# A minibinder against a Nonomuraea helix-turn-helix protein

A phenylalanine near the target's N-terminus sat in the middle of this binding site, with other aromatic residues on one side and a cluster of arginines on the other. The target was a helix-turn-helix protein from Nonomuraea, possibly a single domain of it, and the binder was a helical minibinder of 90 residues. All structures and outcomes described here were predicted by computation, and none was measured.

Target sequence: MSTEFHSYSREEFLTEFVHPDDRQAVAEARERRVVKVRGEFLADMRKKVGLTQSEVAQTMGVSQQRVSAIENGSIAELATLGLYIRALGGELKVIADFGDTWQRVA

Starting binder sequence: MDAFYKKQLKRFDELYKQLKEILEKIKEDKKNASPLLFEFSILFVDFADTEELIKKLAKIFGESEKINFIADSANKEIIEKLKEVLEKLK

Here is the predicted structure of the unmutated complex.
Amino acid sequence: MSTEFHSYSREEFLTEFVHPDDRQAVAEARERRVVKVRGEFLADMRKKVGLTQSEVAQTMGVSQQRVSAIENGSIAELATLGLYIRALGGELKVIADFGDTWQRVA
Amino acid sequence: MDAFYKKQLKRFDELYKQLKEILEKIKEDKKNASPLLFEFSILFVDFADTEELIKKLAKIFGESEKINFIADSANKEIIEKLKEVLEKLK
């Protein structure tokens, strides 16, 4: 075990450098960032394929407000994300990661 | 999967650069250190998670030695720079 090359995991970083009172806020903010980036990516892809939110909503059989909620990150249900992505001509793939083994499960 | 691996390597590099940029901003504007350190913490969690992912992918693609060295070196550098910045904020 080398003591000169220490790579900090997320847990080690939070423990050593982030006050206990702030750790939940950091975790929540990181999660919101991931969700926001996902929504922005989806909206960009919709625009690249030339579809409006209303057109996507019609294909999905949902309201335009629901499409807007997907794109702002308010909706994370896999079935709903899958339908949205298919309306754009894509496919949602879900991967189970067990360390040594990776498998597509949806 | 090869394309996914290359994307994750690029994402790791982008996060590394962003983390260094935030640390430089703190050094130049110590009055604004608190919100910048909060942003740093968010990005570091993402960076560390991405590091774990690229190490797993590198094992699959037979690049463990190369990627582990690069990733460990980058992580160490970021933490050393963070410690230096925090010491100067006393």
């Amino acid at each position: 075990m080398s003591t000169e090359f220490h790579s900090y995991s997320r847990e080690e970083f939070l423990t050593e450098f982030v006050h206990p009172d702030d750790r939940q806020a950091v975790a929540e903010a990181r999660e919101r960032r991931v969700v926001k980036v996902r929504g922005e990516f989806l909206a960009d892809m919709r625009k690249k394929v030339g579809l409006t939110q209303s057109e996507v909503a019609q294909t999905m059989g949902v309201s335009q407000q629901r499409v807007s909620a997907i794109e702002n990150g308010s909706i994370a249900e896999l079935a709903t994300l899958g339908l949205y992505i298919r309306a754009l001509g894509g496919e949602l793939k879900v991967i189970a990661d067990f360390g040594d083994t990776w498998q597509r499960v949806a | 999967m090869d394309a996914f691996y290359k994307k994750q390597l690029k994402r790791f590099d982008e996060l590394y650069k962003q983390l260094k940029e935030i640390l430089e901003k703190i050094k130049e504007d110590k009055k604004n250190a608190s919100p910048l350190l909060f942003e740093f913490s968010i990005l570091f969690v993402d960076f560390a998670d991405t590091e774990e992912l690229i190490k797993k992918l590198a094992k699959i693609f037979g690049e463990s030695e190369k990627i582990n060295f690069i990733a460990d070196s980058a992580n160490k550098e970021i933490i050393e720079k963070l410690k230096e910045v925090l010491e100067k904020l006393k």

Each design made one mutation in the reference, meaning the best binder up to that point, and was compared with it.

## The aromatic patch and the edge near target Trp102

The first design, Leu82Phe, changed a helix 3 leucine that rested against target Phe17. Predicted binding was unchanged, and the leucine stayed. The new ring reached target Phe13 as well as Phe17, and binder Ile79 also met Phe13, so leucine may already have covered this patch well enough.

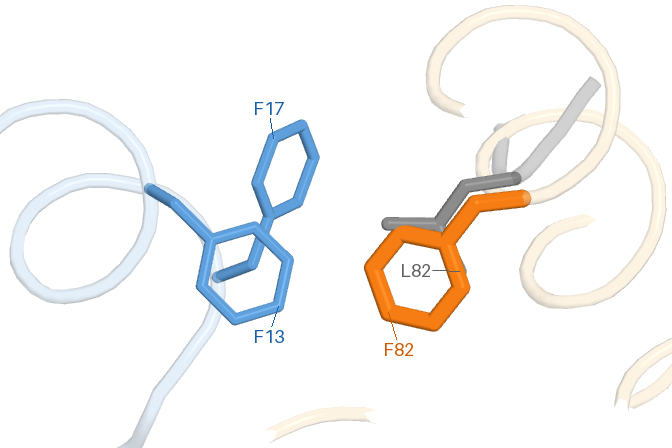
Leu82Phe beside target Phe13 and Phe17, with the old side chain in gray, the new one in orange and target residues in blue. These views use one predicted model apiece and draw its polar contacts as dashes; only those that persist from model to model count as bonds in the text.

Ile60Trp replaced a helix 2 isoleucine that only grazed target Trp102. The design ranked level with the reference and was set aside. Despite its size, the new tryptophan found no lasting contact with the target.

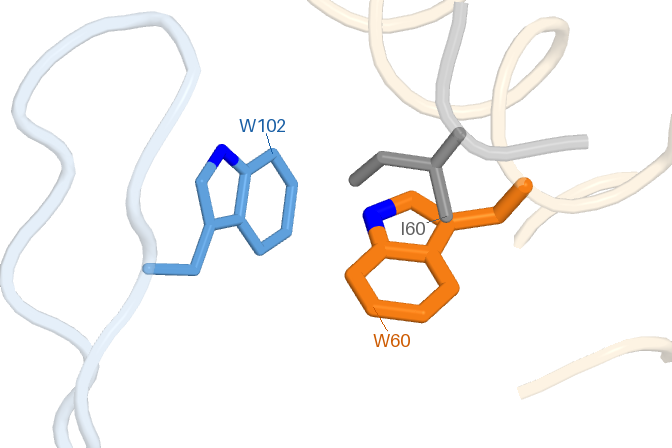
Ile60Trp shown with target Trp102.

Binder Ser41, in helix 2, lay against target Phe13 and Val26 before the mutation Ser41Ala. The change was predicted to be neutral and was not kept. Alanine touched the same residues, which suggested that the hydroxyl contributed little.

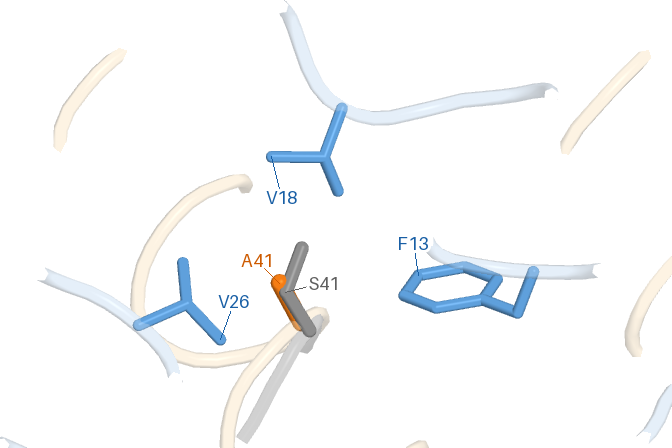
Ser41Ala with target Phe13, Val18 and Val26.

Leu53Glu put a charge in place of a helix 2 leucine that leaned on target Trp102. It ranked about the same, leaving the reference as it was. Glutamate made no stable contact, so the packing on Trp102 was probably dispensable at this position.

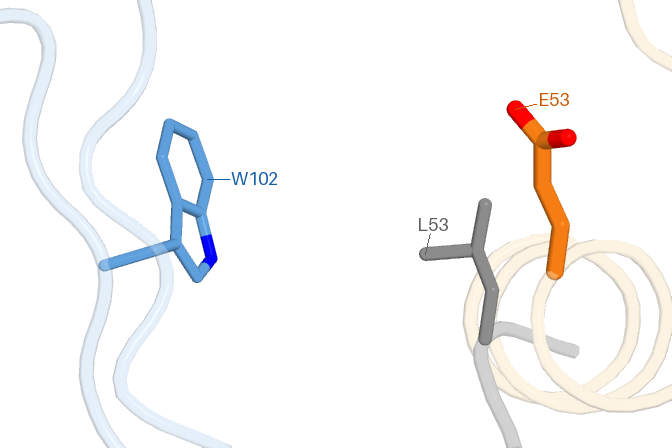
Leu53Glu and target Trp102.

In helix 3, Lys76Met altered a lysine lying against target Phe5. The design came out even in the prediction, and lysine was retained. Methionine also lay against Phe5, consistent with a contact that needed a long side chain more than a charge.

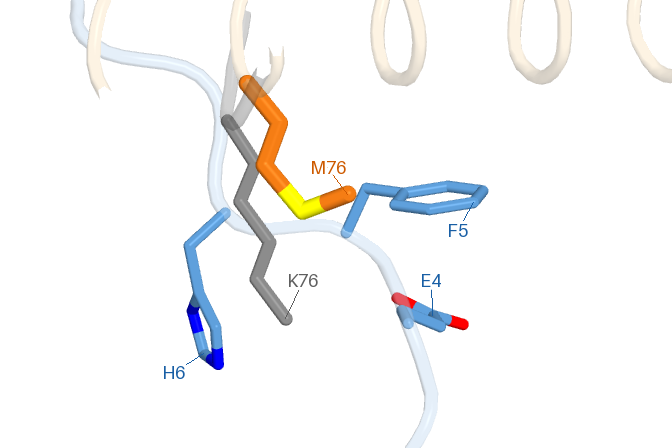
Lys76Met with target Glu4, Phe5 and His6.

## Helix 2, the arginine cluster and the helix 1 flank

Asp46Leu removed a helix 2 aspartate that formed a salt bridge with target Arg30. Predicted binding did not change, and the mutation was dropped. Leucine packed along target Arg30 and Arg33, while Arg33 gained a salt bridge from binder Glu39 and lost contact with binder Leu43. These gains and losses may have roughly cancelled.

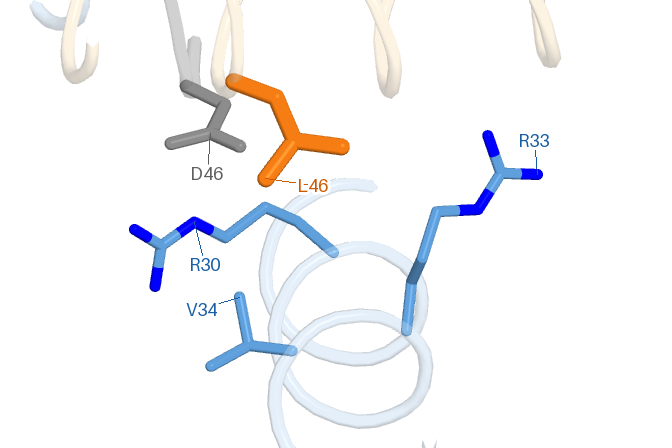
Asp46Leu with target Arg30, Arg33 and Val34.

Further along helix 2, Lys55Ile replaced a lysine that just brushed target Ser7. This was predicted to be neutral and was not carried forward. Isoleucine had no persistent partner on the target, as might be expected at the margin of the site.

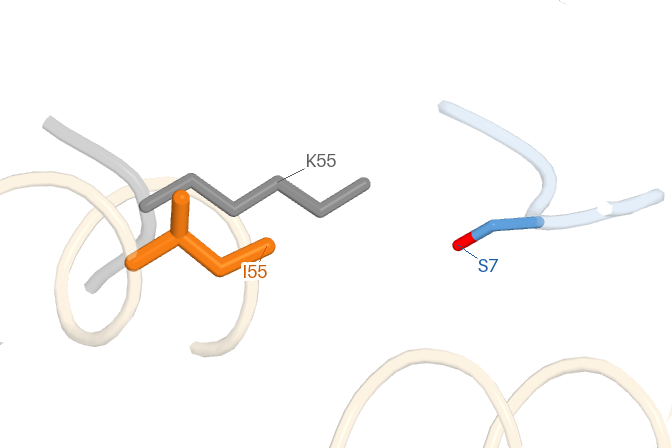
Lys55Ile shown with target Ser7.

Asp46Phe exchanged the aspartate paired with target Arg30 for an aromatic residue. The design ranked higher and became the reference. The ring lay against target Ala29, Arg30 and Arg33, and the binder shifted on the target. Binder Met1 reached target Phe41, and binder Phe4 reached Val37 and Phe41. Meanwhile binder Phe38 left target Val26 and Ala29, and binder Ser41 left Val26.

An aromatic face can pack well against arginine side chains. Since leucine had brought no gain, however, hydrophobicity alone was an unlikely explanation, and the new placement of helix 1 may have mattered as much as the ring's own contacts.

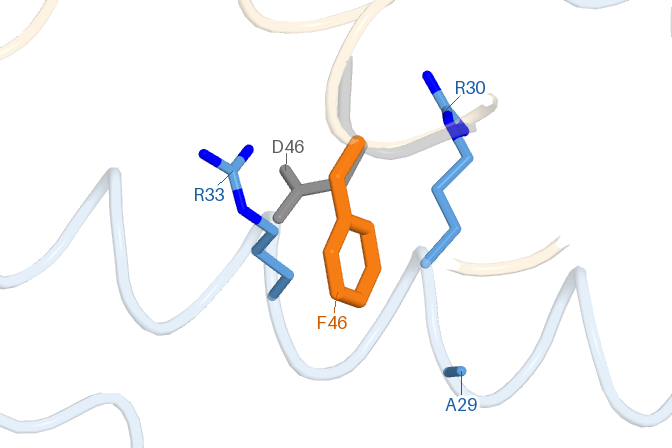
Asp46Phe with target Ala29, Arg30 and Arg33, the previous binder superimposed on the new pose.

In helix 1, Gln8Met changed a glutamine in marginal contact with target Val37 and Glu40. The mutation was predicted to be deleterious, so glutamine stayed. Methionine held no steady contact, and the binder moved again. Binder Met1 and Phe4 lost their packing on the target's Val37 and Phe41 surface, binder Phe38 returned to target Val26 and Ala29, and binder Glu39 paired with target Arg33. This partial reversal of the earlier shift plausibly caused the loss, though the contacts did not reveal why methionine prompted it.

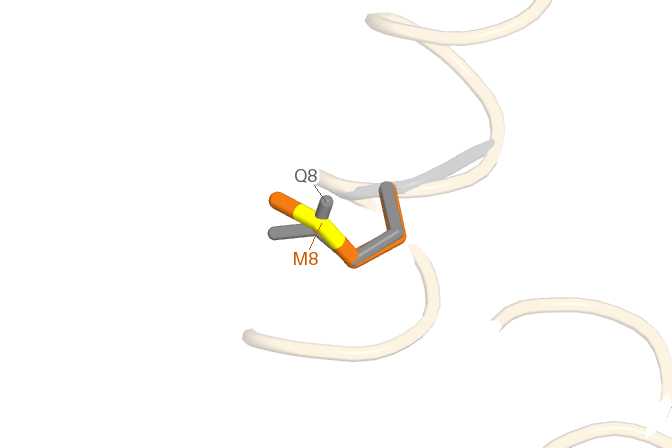
Gln8Met, with the previous binder superimposed on the new pose and no target residue near enough to draw.

Ala48Leu enlarged a helix 2 alanine that touched target Arg10. Predicted binding was improved, and this design took over as the reference. Leucine still touched Arg10, while binder Val45 moved from target Arg10 and Leu14 onto Phe13. The larger side chain may have covered the arginine's aliphatic stem more fully, and the repacking of Val45 could also have helped.

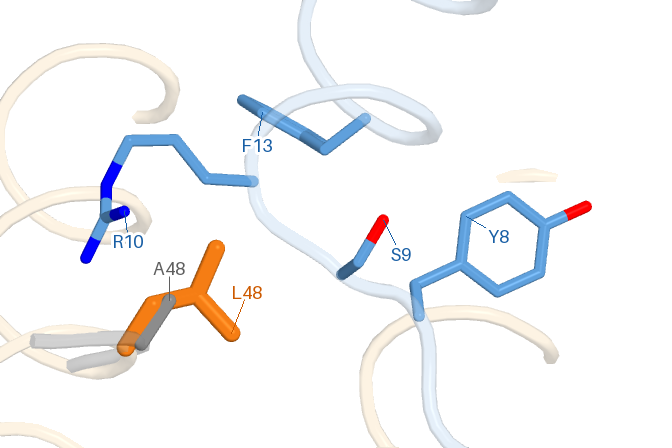
Ala48Leu among target Tyr8, Ser9, Arg10 and Phe13.

## Helix 3 and the target's N-terminal loop

Asn75Leu replaced a helix 3 asparagine that sat against target Ser7 and hydrogen-bonded to the backbone of target Tyr8. The design came out behind in the prediction and was discarded. Leucine touched target Phe5 and Ser7, but its side chain could not form the hydrogen bond, and binder Ile79 lost contact with target Phe17. The asparagine probably helped to position helix 3 along the loop.

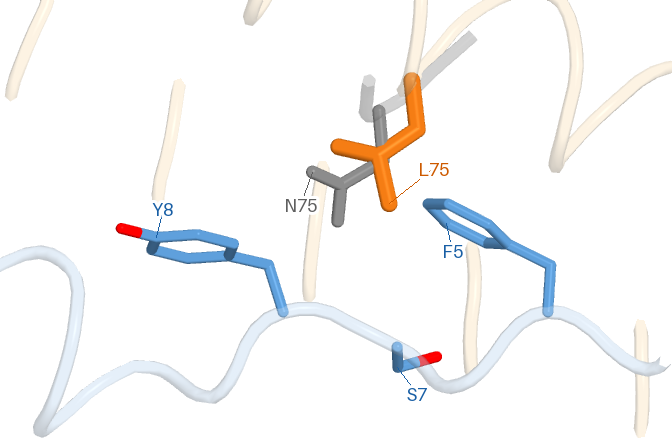
Asn75Leu with target Phe5, Ser7 and Tyr8.

Glu80Ser shortened a helix 3 residue that had no regular contact with the target. The ranking was essentially the same, and glutamate remained. Serine made no contact either, which likely explained the lack of effect.

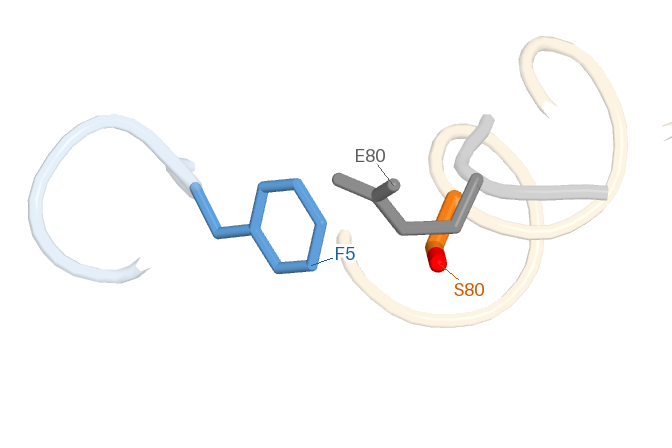
Glu80Ser shown with target Phe5.

## Helix 2 along the target's helices

Phe46Gln replaced the binder ring that lay across target Ala29, Arg30 and Arg33. The mutation was predicted to be neutral, and the reference kept phenylalanine. Glutamine touched only Arg33, binder Phe4 lost contact with target Asp44, and binder Thr50 lost its hydrogen bond to Arg33. The contacts did not explain why these losses were tolerated. The ring had ranked above aspartate earlier, but it was apparently not essential in this later background, which included Leu48.

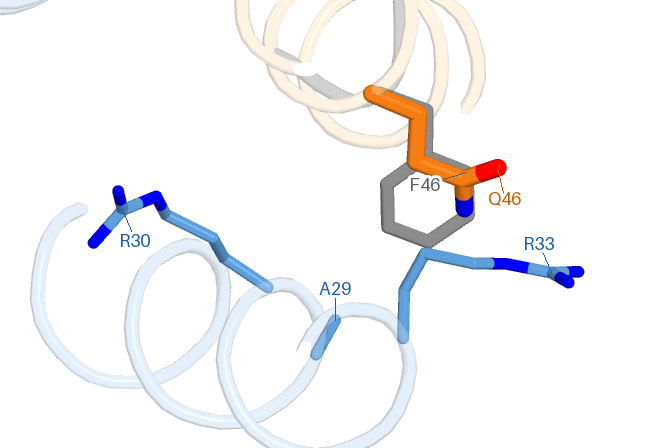
Phe46Gln with target Ala29, Arg30 and Arg33.

Phe40Tyr added a hydroxyl to a helix 2 ring resting on target Phe13. Predicted binding was unchanged, so the mutation was not adopted. Tyrosine preserved the contact, suggesting that either ring could serve.

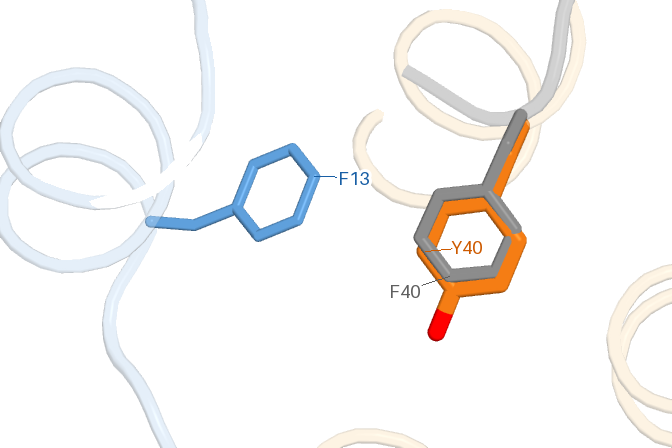
Phe40Tyr beside target Phe13.

Near the start of helix 2, Phe38Lys changed a phenylalanine that by then lay against target Asp22 and Ala25. The mutation was expected to enhance affinity and entered the reference. Lysine kept the contact with Asp22, and binder Ser41 gained one with target Val18. Binder Phe4 lost target Val37, and binder Phe46 lost target Arg30. A positive side chain probably suited the acidic neighbor better than a hydrophobic ring did, although no salt bridge was modelled.

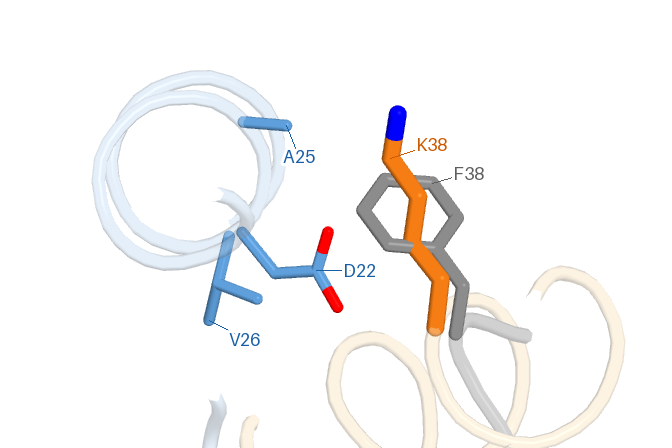
Phe38Lys with target Asp22, Ala25 and Val26.

## The rim at target Phe5 and Ser7

Asp72Asn removed the charge from a binder aspartate that scarcely reached target Ser7. The design ranked alongside the reference and did not replace it. Asparagine formed a hydrogen bond to Ser7, but at the rim such a bond may do little more than replace one to water.

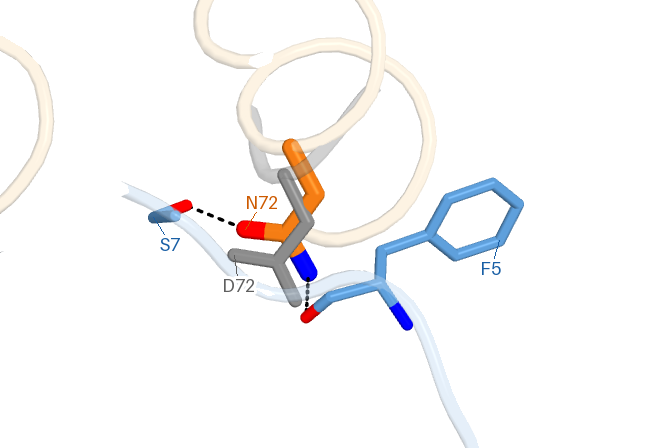
Asp72Asn with target Phe5 and Ser7.

Glu80Trp placed a large aromatic residue where the helix 3 glutamate had made no lasting contact. Predicted binding stayed about the same, and the reference stood. Tryptophan packed against target Phe5, and binder Asp72 gained a hydrogen bond to target Ser7. With glutamate, serine and tryptophan all ranking alike, this position seemed to matter little.

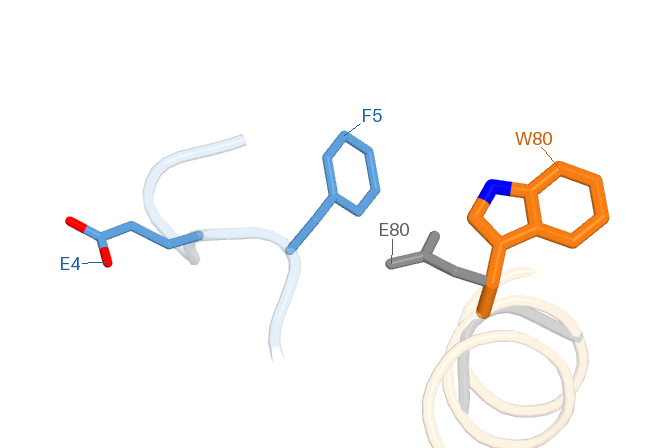
Glu80Trp with target Glu4 and Phe5.

## The whole interface

The best design carried Asp46Phe, Ala48Leu and Phe38Lys. It ranked far higher than the start, and its interface was predicted with confidence.

Final binder sequence: MDAFYKKQLKRFDELYKQLKEILEKIKEDKKNASPLLKEFSILFVFFLDTEELIKKLAKIFGESEKINFIADSANKEIIEKLKEVLEKLK

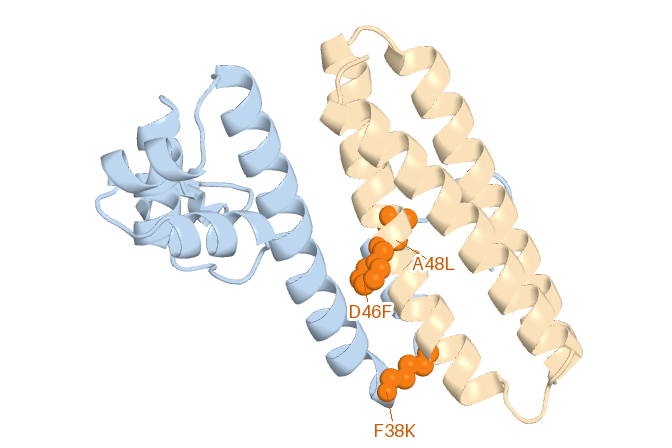
The final complex, with the target in pale blue, the binder in pale orange and side chains that differ from the start as orange spheres.

In the model, helix 2 carried the center of the interface. Binder Phe40, Ser41, Phe44 and Val45 gathered around target Phe13, while Ile79, Leu82, Lys83 and Leu86 from helix 3 covered target Phe17. Binder Asp49 formed salt bridges with target Arg10 and Arg30, and binder Glu52 also paired with Arg10. On the flank, binder Phe4 lay against target Glu40, Phe41 and Asp44. Most of these binder positions were never varied, so their roles were inferred from the structure alone.

The predictions favored a binder that combined this hydrophobic core and its acidic partners for the arginines with leucine over alanine at position 48, against target Arg10, and lysine over phenylalanine at position 38, beside target Asp22. At position 46, facing target Arg33, they favored phenylalanine over aspartate, although glutamine did as well in a later background. Extra bulk at binder positions 60, 80 and 82 and an added hydrogen bond from position 72 brought no predicted gain. The changes to avoid were the hydrophobic replacements of two binder amides: the predictions preferred Gln8, which appeared to support the placement of helix 1, and Asn75, which hydrogen-bonded to the target's backbone.